Designing a Minibinder for a PemK Family Protein

The binder covered a surface of a bacterial PemK family protein made up of strands, neighbouring loops and a helix near the end of the chain. This surface mixed hydrophobic side chains with polar and charged ones.

Target sequence: MRRGEIYLATSPYGDAPVMKVRPVLLLTGPVGLGTETVVAYISSVVPAPLLGSDILLDPGQPEHLPTHLKTVSVLRLHKVATIHTTSIRRYVGRITTATKRRVADKLRALFGL

The starting design was a helical minibinder of 76 residues: SPVIEEADRAMAPLHPVAALAAEGNEKPLDDYLKRKGLTRKHAYGLELLAALINMVDDIKEKEKYARMILEIFKSN

Predicted starting complex, target first:
Amino acid sequence: MRRGEIYLATSPYGDAPVMKVRPVLLLTGPVGLGTETVVAYISSVVPAPLLGSDILLDPGQPEHLPTHLKTVSVLRLHKVATIHTTSIRRYVGRITTATKRRVADKLRALFGL
Amino acid sequence: SPVIEEADRAMAPLHPVAALAAEGNEKPLDDYLKRKGLTRKHAYGLELLAALINMVDDIKEKEKYARMILEIFKSN
């Protein structure tokens, strides 16, 4: 589990008894005692318009092919959360170095850096 | 880096309670924040800084964010 990788993670908050999974981008590897990770959520529901903190992940574009996402999705960088590493299920893909730099720029902007 | 290690140690108690809050169990986080004199805004900013440390490659930039983490804990 490394920063810049995309996994399916269980949703700890839902209204159904069945486990729900959603794609997350790892912003960190395991932190603290190795039991938590900081993530950003990915959604296939693309808002119109995108927020300034959003990054469009279009698997039809070469830059985003390594994500292995099945559909055009949005990385929601205003939706950062710390979750248990036990919630991380299946590896999906990764972002490129160029996209990692865009992520860092967006996070700096959110913090006012 | 000593300052990054110090920041990691300072963050270690926050991560577990932040993860519980993400699951809807907010009381451990609220109890922790009350003990530390911190707010939910501080907790979010601290986790964001921890993410930035990991997302950037430059050691001097990592150390900048680590010092910001330590300042938040020290100033409250």
């Amino acid at each position: 589990m490394r920063r810049g990788e995309i996994y399916l993670a269980t949703s700890p908050y839902g209204d159904a008894p069945v486990m729900k999974v959603r794609p997350v981008l790892l912003l960190t590897g395991p932190v603290g005692l190795g039991t938590e990770t900081v993530v950003a959520y990915i959604s296939s529901v693309v808002p119109a318009p995108l927020l300034g903190s959003d990054i469009l992940l279009d698997p039809g574009q070469p830059e985003h092919l390594p994500t292995h996402l099945k559909t055009v999705s949005v990385l929601r960088l205003h939706k950062v959360a710390t979750i248990h590493t036990t919630s991380i299920r299946r590896y999906v893909g990764r972002i490129t170095t160029a996209t990692k730099r865009r992520v860092a720029d967006k996070l700096r902007a959110l913090f006012g850096l | 880096s000593p300052v990054i290690e110090e920041a990691d140690r300072a963050m270690a108690p926050l991560h577990p309670v932040a993860a519980l809050a993400a699951e809807g169990n907010e009381k451990p986080l609220d109890d922790y924040l009350k003990r530390k004199g911190l707010t939910r805004k501080h907790a979010y900013g601290l986790e964001l800084l921890a993410a930035l440390i990991n997302m950037v490659d430059d050691i001097k930039e990592k150390e900048k964010y680590a010092r910001m983490i330590l300042e938040i804990f020290k100033s409250n």

All structures and effects on binding were computed by a model, and none was measured. Each mutant was compared with the template, the best design up to that point. Swaps always refer to binder residues.

Mutant 1. L48F+M55I changed two residues of helix 3. L48 had rested against target L107 and F111, and M55 against target R3, L27, K100 and V103. The pair was computed to be strongly unfavorable, and the binder could no longer be placed reliably. A bulky ring may have crowded the first site, or branched isoleucine may have lacked methionine's flexible reach at the second.

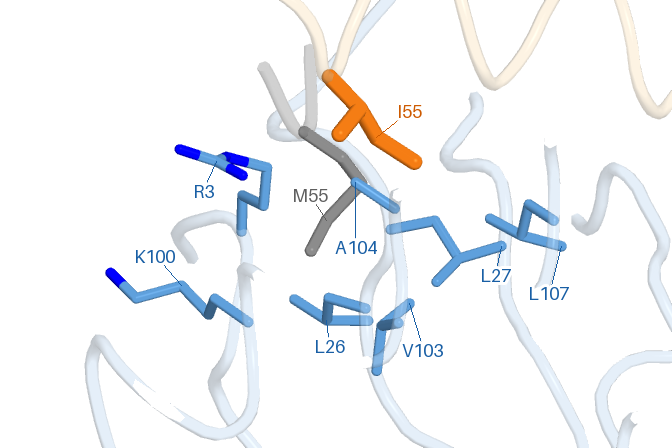
M55I near target R3, L27, K100 and V103, with the old side chain in gray, the new one in orange and target residues in blue. Throughout, dashed lines are the polar contacts of just the one model drawn; the description keeps to bonds found in a majority of the models.

Mutant 2. A19N replaced an alanine of helix 1 that lay against target T82, I83 and H84. The modelled interface deteriorated sharply. N19 kept those neighbours and formed a hydrogen bond to the backbone of T82, but binder E23 lost both its hydrogen bond and its packing with H84. The larger side chain probably disturbed the close approach of helix to strand, at a cost the new bond could not repay.

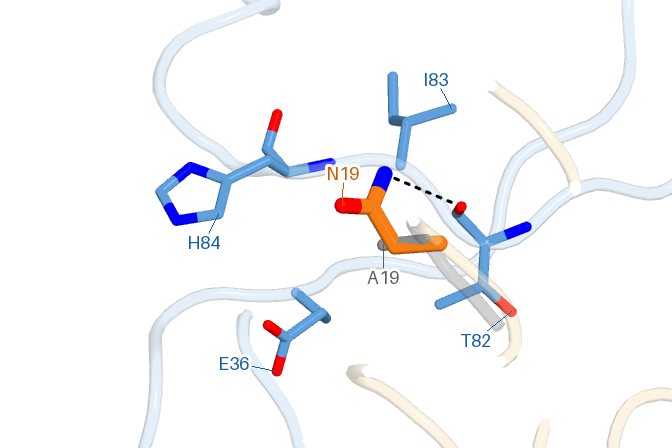
A19N beside target T82, I83 and H84.

Mutant 3. Y65R+M68Y altered helix 4. Y65 had formed a hydrogen bond to target R108 and touched L113, while M68 had leaned on target F111 and L113. The combination was predicted to be severely damaging and left the binding geometry uncertain. Arginine near R108 could have brought charge repulsion, and a rigid tyrosine may have fitted less well than methionine.

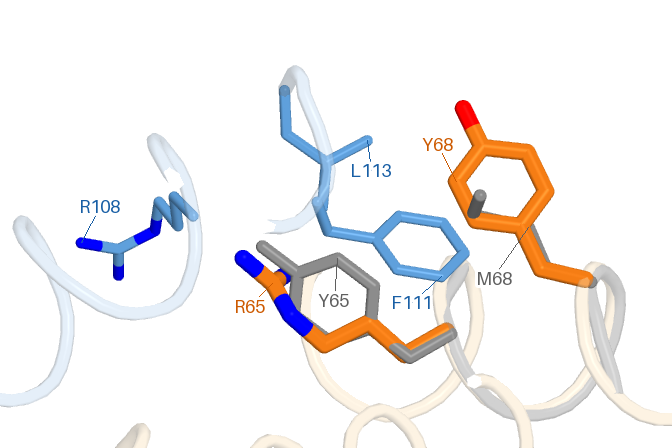
Y65R+M68Y, overlaid on the template's pose, with target R108, F111 and L113.

Mutant 4. H15N+L20I fell in helix 1, where H15 had contacted target V31 and E36, and L20 had only grazed target H84. The computed effect was very unfavorable, with no dependable placement of the binder. Losing the ring that covered V31 was a plausible cause, although the isoleucine could also have contributed.

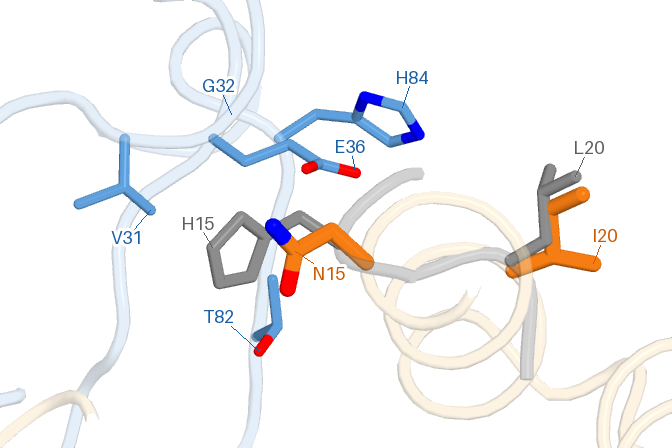
H15N+L20I near target V31, E36 and H84.

Mutant 5. E23K+L49V reversed a charge in helix 1 and shortened a side chain in helix 3. E23 had touched target P12 and H84, forming a hydrogen bond with the latter, and L49 had sat against target F111. The modelled interface deteriorated greatly, and no clear binding arrangement emerged. Lysine may have been a poor partner for H84, or valine too short to reach F111.

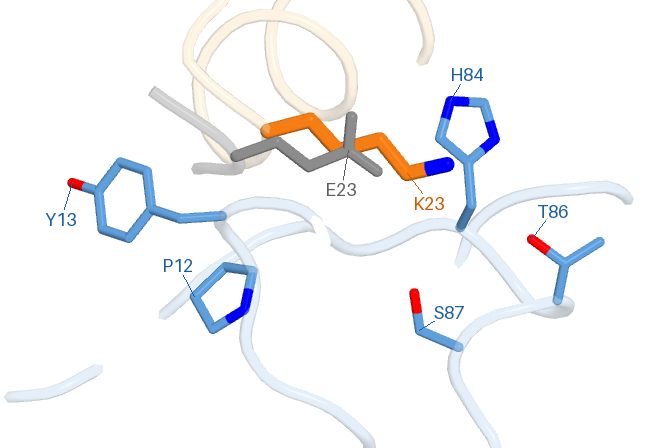
E23K beside target P12 and H84.

Mutant 6. L48E+E61D involved the leucine next to target L107 and F111, and a helix 4 glutamate that formed a salt bridge with target R108. Together the swaps were predicted to be highly damaging, and the model could not settle on a complex. Burying a charge among hydrophobic residues is generally costly, and the shorter aspartate may also have fallen short of R108.

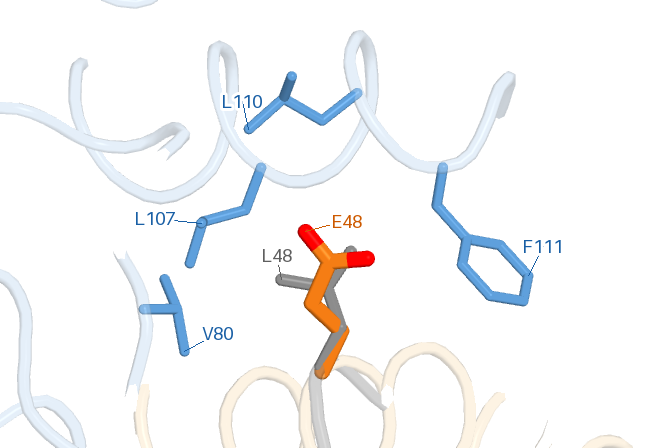
L48E, overlaid on the template's pose, with target V80, L107, L110 and F111.

Mutant 7. A51I+V56I enlarged two nonpolar residues. A51, in helix 3, had lain against target L27, while V56, in the following loop, had only brushed target R3, A104 and R108. The result was computed to be markedly unfavorable, with the binder's position left in doubt. There may have been no room for isoleucine at position 51, though its effect was not separated from that of V56I.

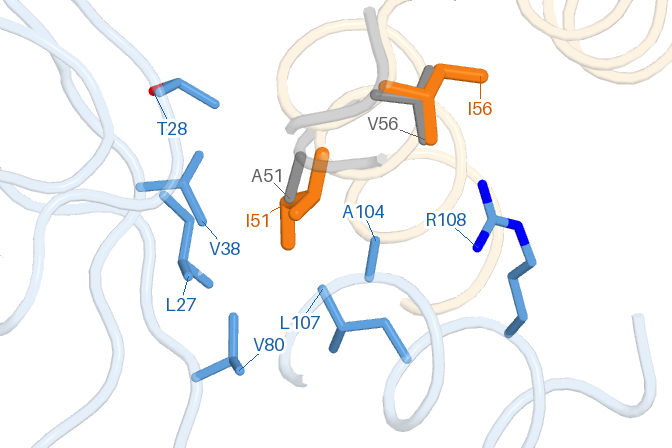
A51I+V56I near target L27, T28, A104 and R108.

Mutant 8. L49Q+D57N introduced two neutral amides. L49 had contacted target F111, and the loop residue D57 had formed a salt bridge with target R3. The modelled interface deteriorated badly and yielded no trustworthy contacts. The mutant gave up both a hydrophobic partner for F111 and a countercharge for R3, and either loss could have been responsible.

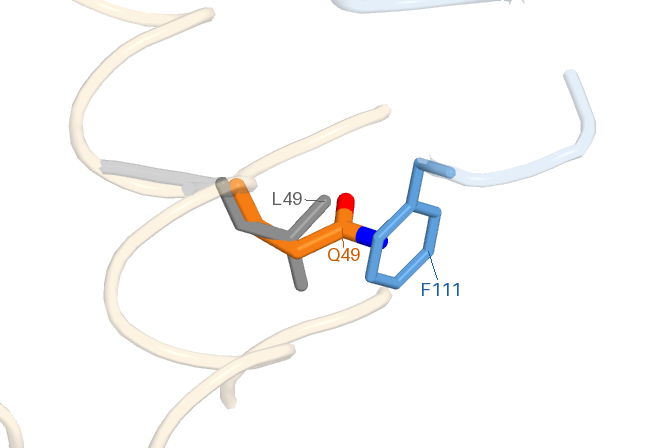
L49Q, overlaid on the template's pose, with target F111.

Mutant 9. A51S added a hydroxyl to the alanine facing target L27. This was predicted to be severely damaging, and the binder had no well-defined position on the target. Because the swap came alone, it showed how sensitive position 51 was in the model. A likely reason was that the hydroxyl would shed water in a snug, nonpolar spot without finding a hydrogen-bond partner.

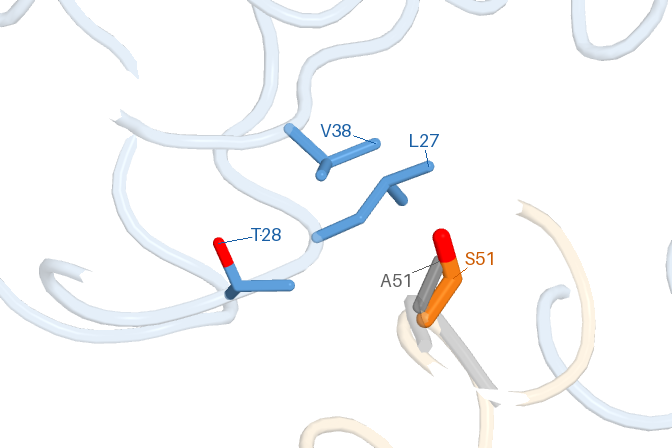
A51S beside target L27, T28 and V38.

Mutant 10. E23K+L52R placed positive charges where E23 had met target P12 and H84, and where L52 of helix 3 had nestled against target L107 and R108. The pair was computed to be very unfavorable and gave no reliable complex. Arginine would have faced a like charge in R108 and offered L107 a poorer partner. However, E23K had also been present in mutant 5, so it could have accounted for both results.

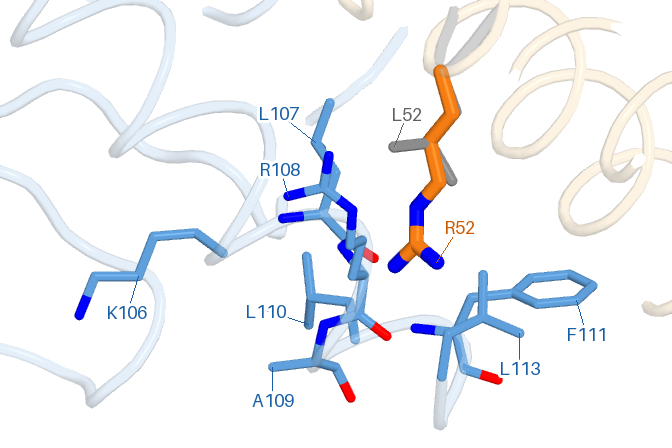
L52R, overlaid on the template's pose, with target L107, R108 and F111.

Mutant 11. L48Q+L52V changed two leucines a helical turn apart. Both had touched target L107, with L48 also reaching F111 and L52 reaching R108. The modelled interface deteriorated steeply, leaving the binding mode unresolved. Making one residue polar and the other smaller probably weakened their shared hydrophobic patch.

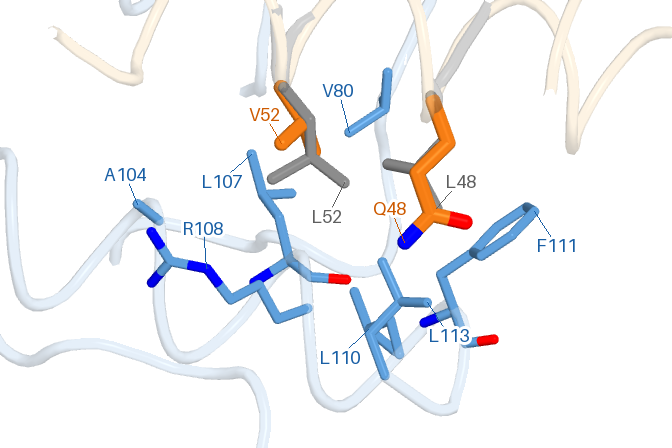
L48Q+L52V, overlaid on the template's pose, with target L107, R108, L110 and F111.

Mutant 12. H15R+L52E replaced the histidine beside target V31 and E36, and the leucine beside target L107 and R108. The prediction was that this was heavily damaging, and the binder could not be positioned with confidence. Each new charge might have paired with an opposite one, R15 with E36 and E52 with R108. The result suggested that covering V31 or L107 mattered more than these possible salt bridges.

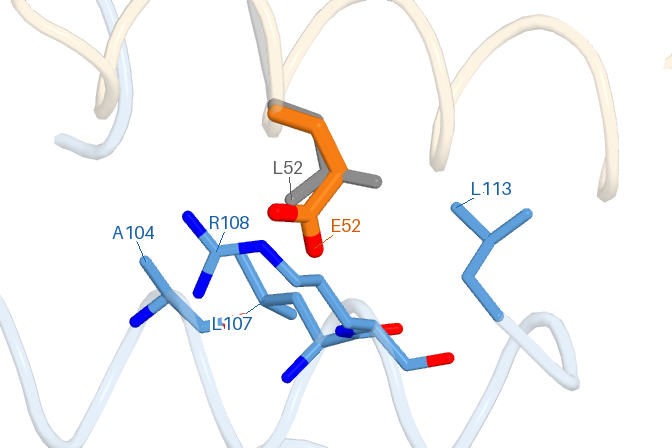
L52E, overlaid on the template's pose, with target A104, L107 and R108.

Mutant 13. D8N+G45D changed a helix 1 aspartate that had no persistent contact with the target, and a helix 3 glycine that had only skimmed target F111. The pair was computed to be favorable, and this mutant became the template. N8 still made no lasting contact, whereas D45 now rested against F111. The added side chain may have filled space or steadied the helix, since glycine is a poor helix former. Aspartate is not an obvious partner for phenylalanine, however, so the contacts explained little, and neither swap could be credited alone.

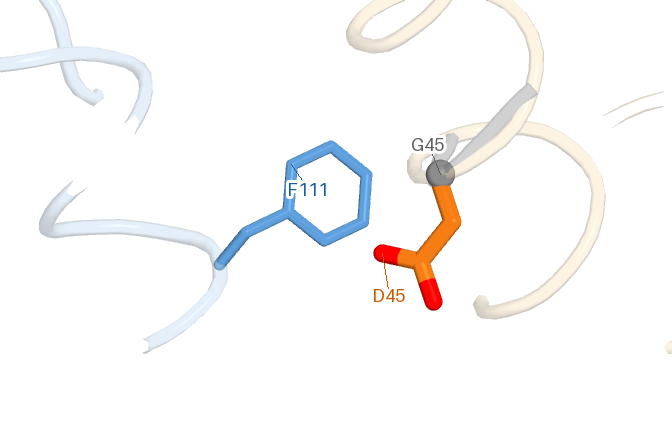
G45D beside target F111.

Mutant 14. H15Y exchanged the histidine against target V31 and E36 for a larger aromatic residue. The swap was predicted to be advantageous and joined D8N+G45D in the template. Y15 kept both neighbours and also reached target G32 and T82. Binder E47 traded its packing on T82 for a hydrogen bond to that residue's backbone, and binder L48 shifted from target L107 to L110. The broader ring probably covered this loop and strand surface better, consistent with the poor showing of the mutants carrying nonaromatic asparagine or arginine here.

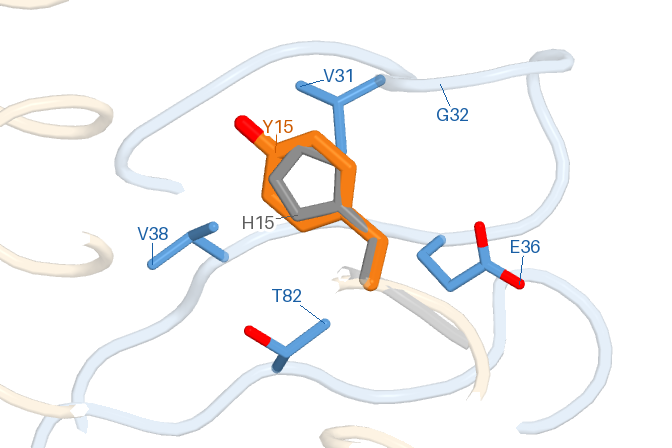
H15Y among target V31, G32, E36 and T82.

Mutant 15. A51Q put a longer, polar side chain in place of the alanine against target L27. The modelled interface deteriorated drastically, and no credible arrangement of the complex remained. Taken with the serine and isoleucine mutants, this suggested a site that needed a residue both small and nonpolar.

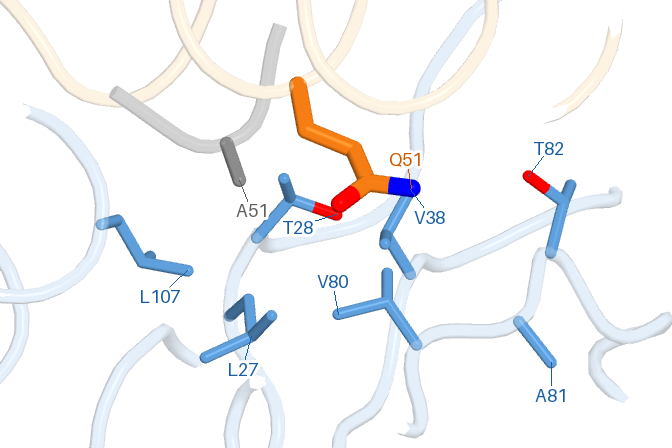
A51Q near target L27, T28, V38 and V80.

Mutant 16. P16K+E47L replaced a helix 1 proline that touched target E36, and the helix 3 glutamate that formed hydrogen bonds with target T82, including its backbone. The pair was predicted to be tolerated, with essentially no change, and the template was kept. K16 made only a glancing contact with E36, L47 lightly brushed target V38, V80 and T82, and binder Y15 gained contact with V38. The hydrogen bonds of E47 thus appeared dispensable in this combination, perhaps because nonpolar contact made up for them.

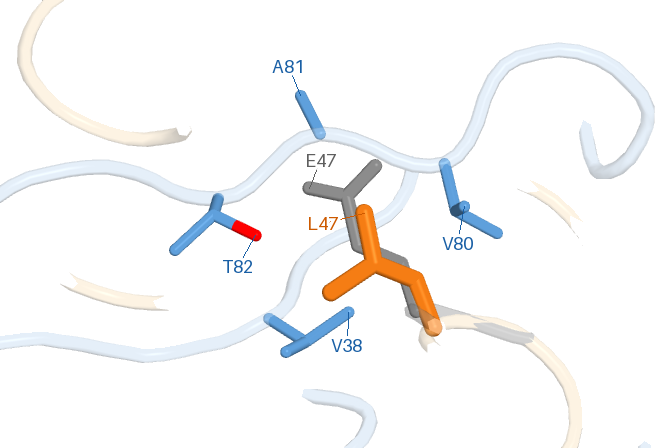
E47L near target V38, V80 and T82.

Mutant 17. A50L enlarged a helix 3 alanine that had scarcely reached target T28. Its computed effect was about neutral, so the swap was not carried forward. L50 settled against T28, but binder P16 lost contact with target E36, and binder A19 with target T82. The gain on helix 3 may have been offset by the losses on helix 1.

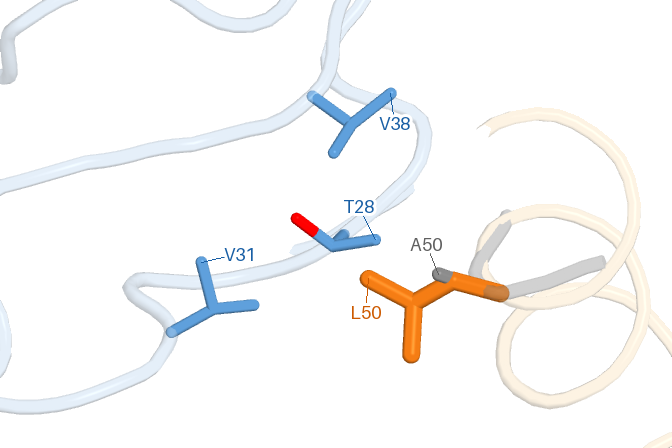
A50L beside target T28, V31 and V38.

The best design overall was mutant 14, carrying D8N+G45D+H15Y, and its modelled interface was greatly improved over the start.

Final sequence: SPVIEEANRAMAPLYPVAALAAEGNEKPLDDYLKRKGLTRKHAYDLELLAALINMVDDIKEKEKYARMILEIFKSN

The final complex was predicted with confidence. In it, binder Y44 formed a hydrogen bond to the backbone of target H78, and binder L48 lay against target V80 and L110. The contact between D45 and F111 was no longer evident, and E23 touched P12 but not H84.

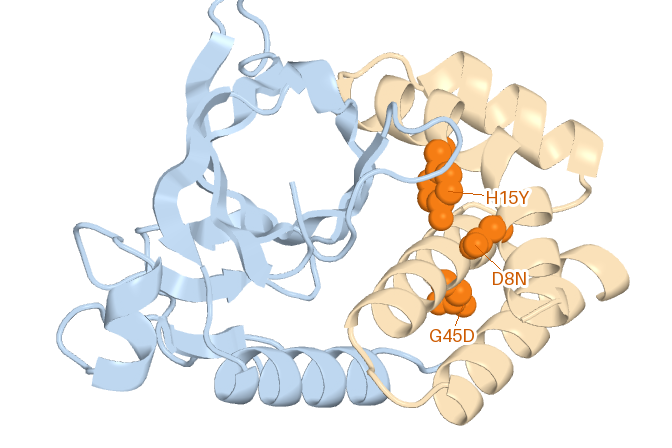
The final complex, with the target in pale blue, the binder in pale orange and side chains that differ from the start as orange spheres.

For this target, the predictions favored a hydrophobic face on binder helix 3: leucines at 48, 49 and 52 against target V80, L107, L110 and F111, and methionine at 55 reaching L27 and V103. They also favored keeping D57 opposite target R3, E61 and Y65 beside R108, and M68 against F111. All these positions were changed only in pairs, so their individual importance remained uncertain.

Single swaps gave firmer guidance. The predictions favored tyrosine at binder position 15, spanning target V31, G32, E36 and T82, and alanine at 19 and 51, where the helices came close to target T82 and L27. Positions 16, 47 and 50 appeared more permissive. The changes to avoid, by these predictions, were larger or polar residues at the two alanine sites, and charged or polar replacements for the leucines, even where a new hydrogen bond or salt bridge seemed within reach.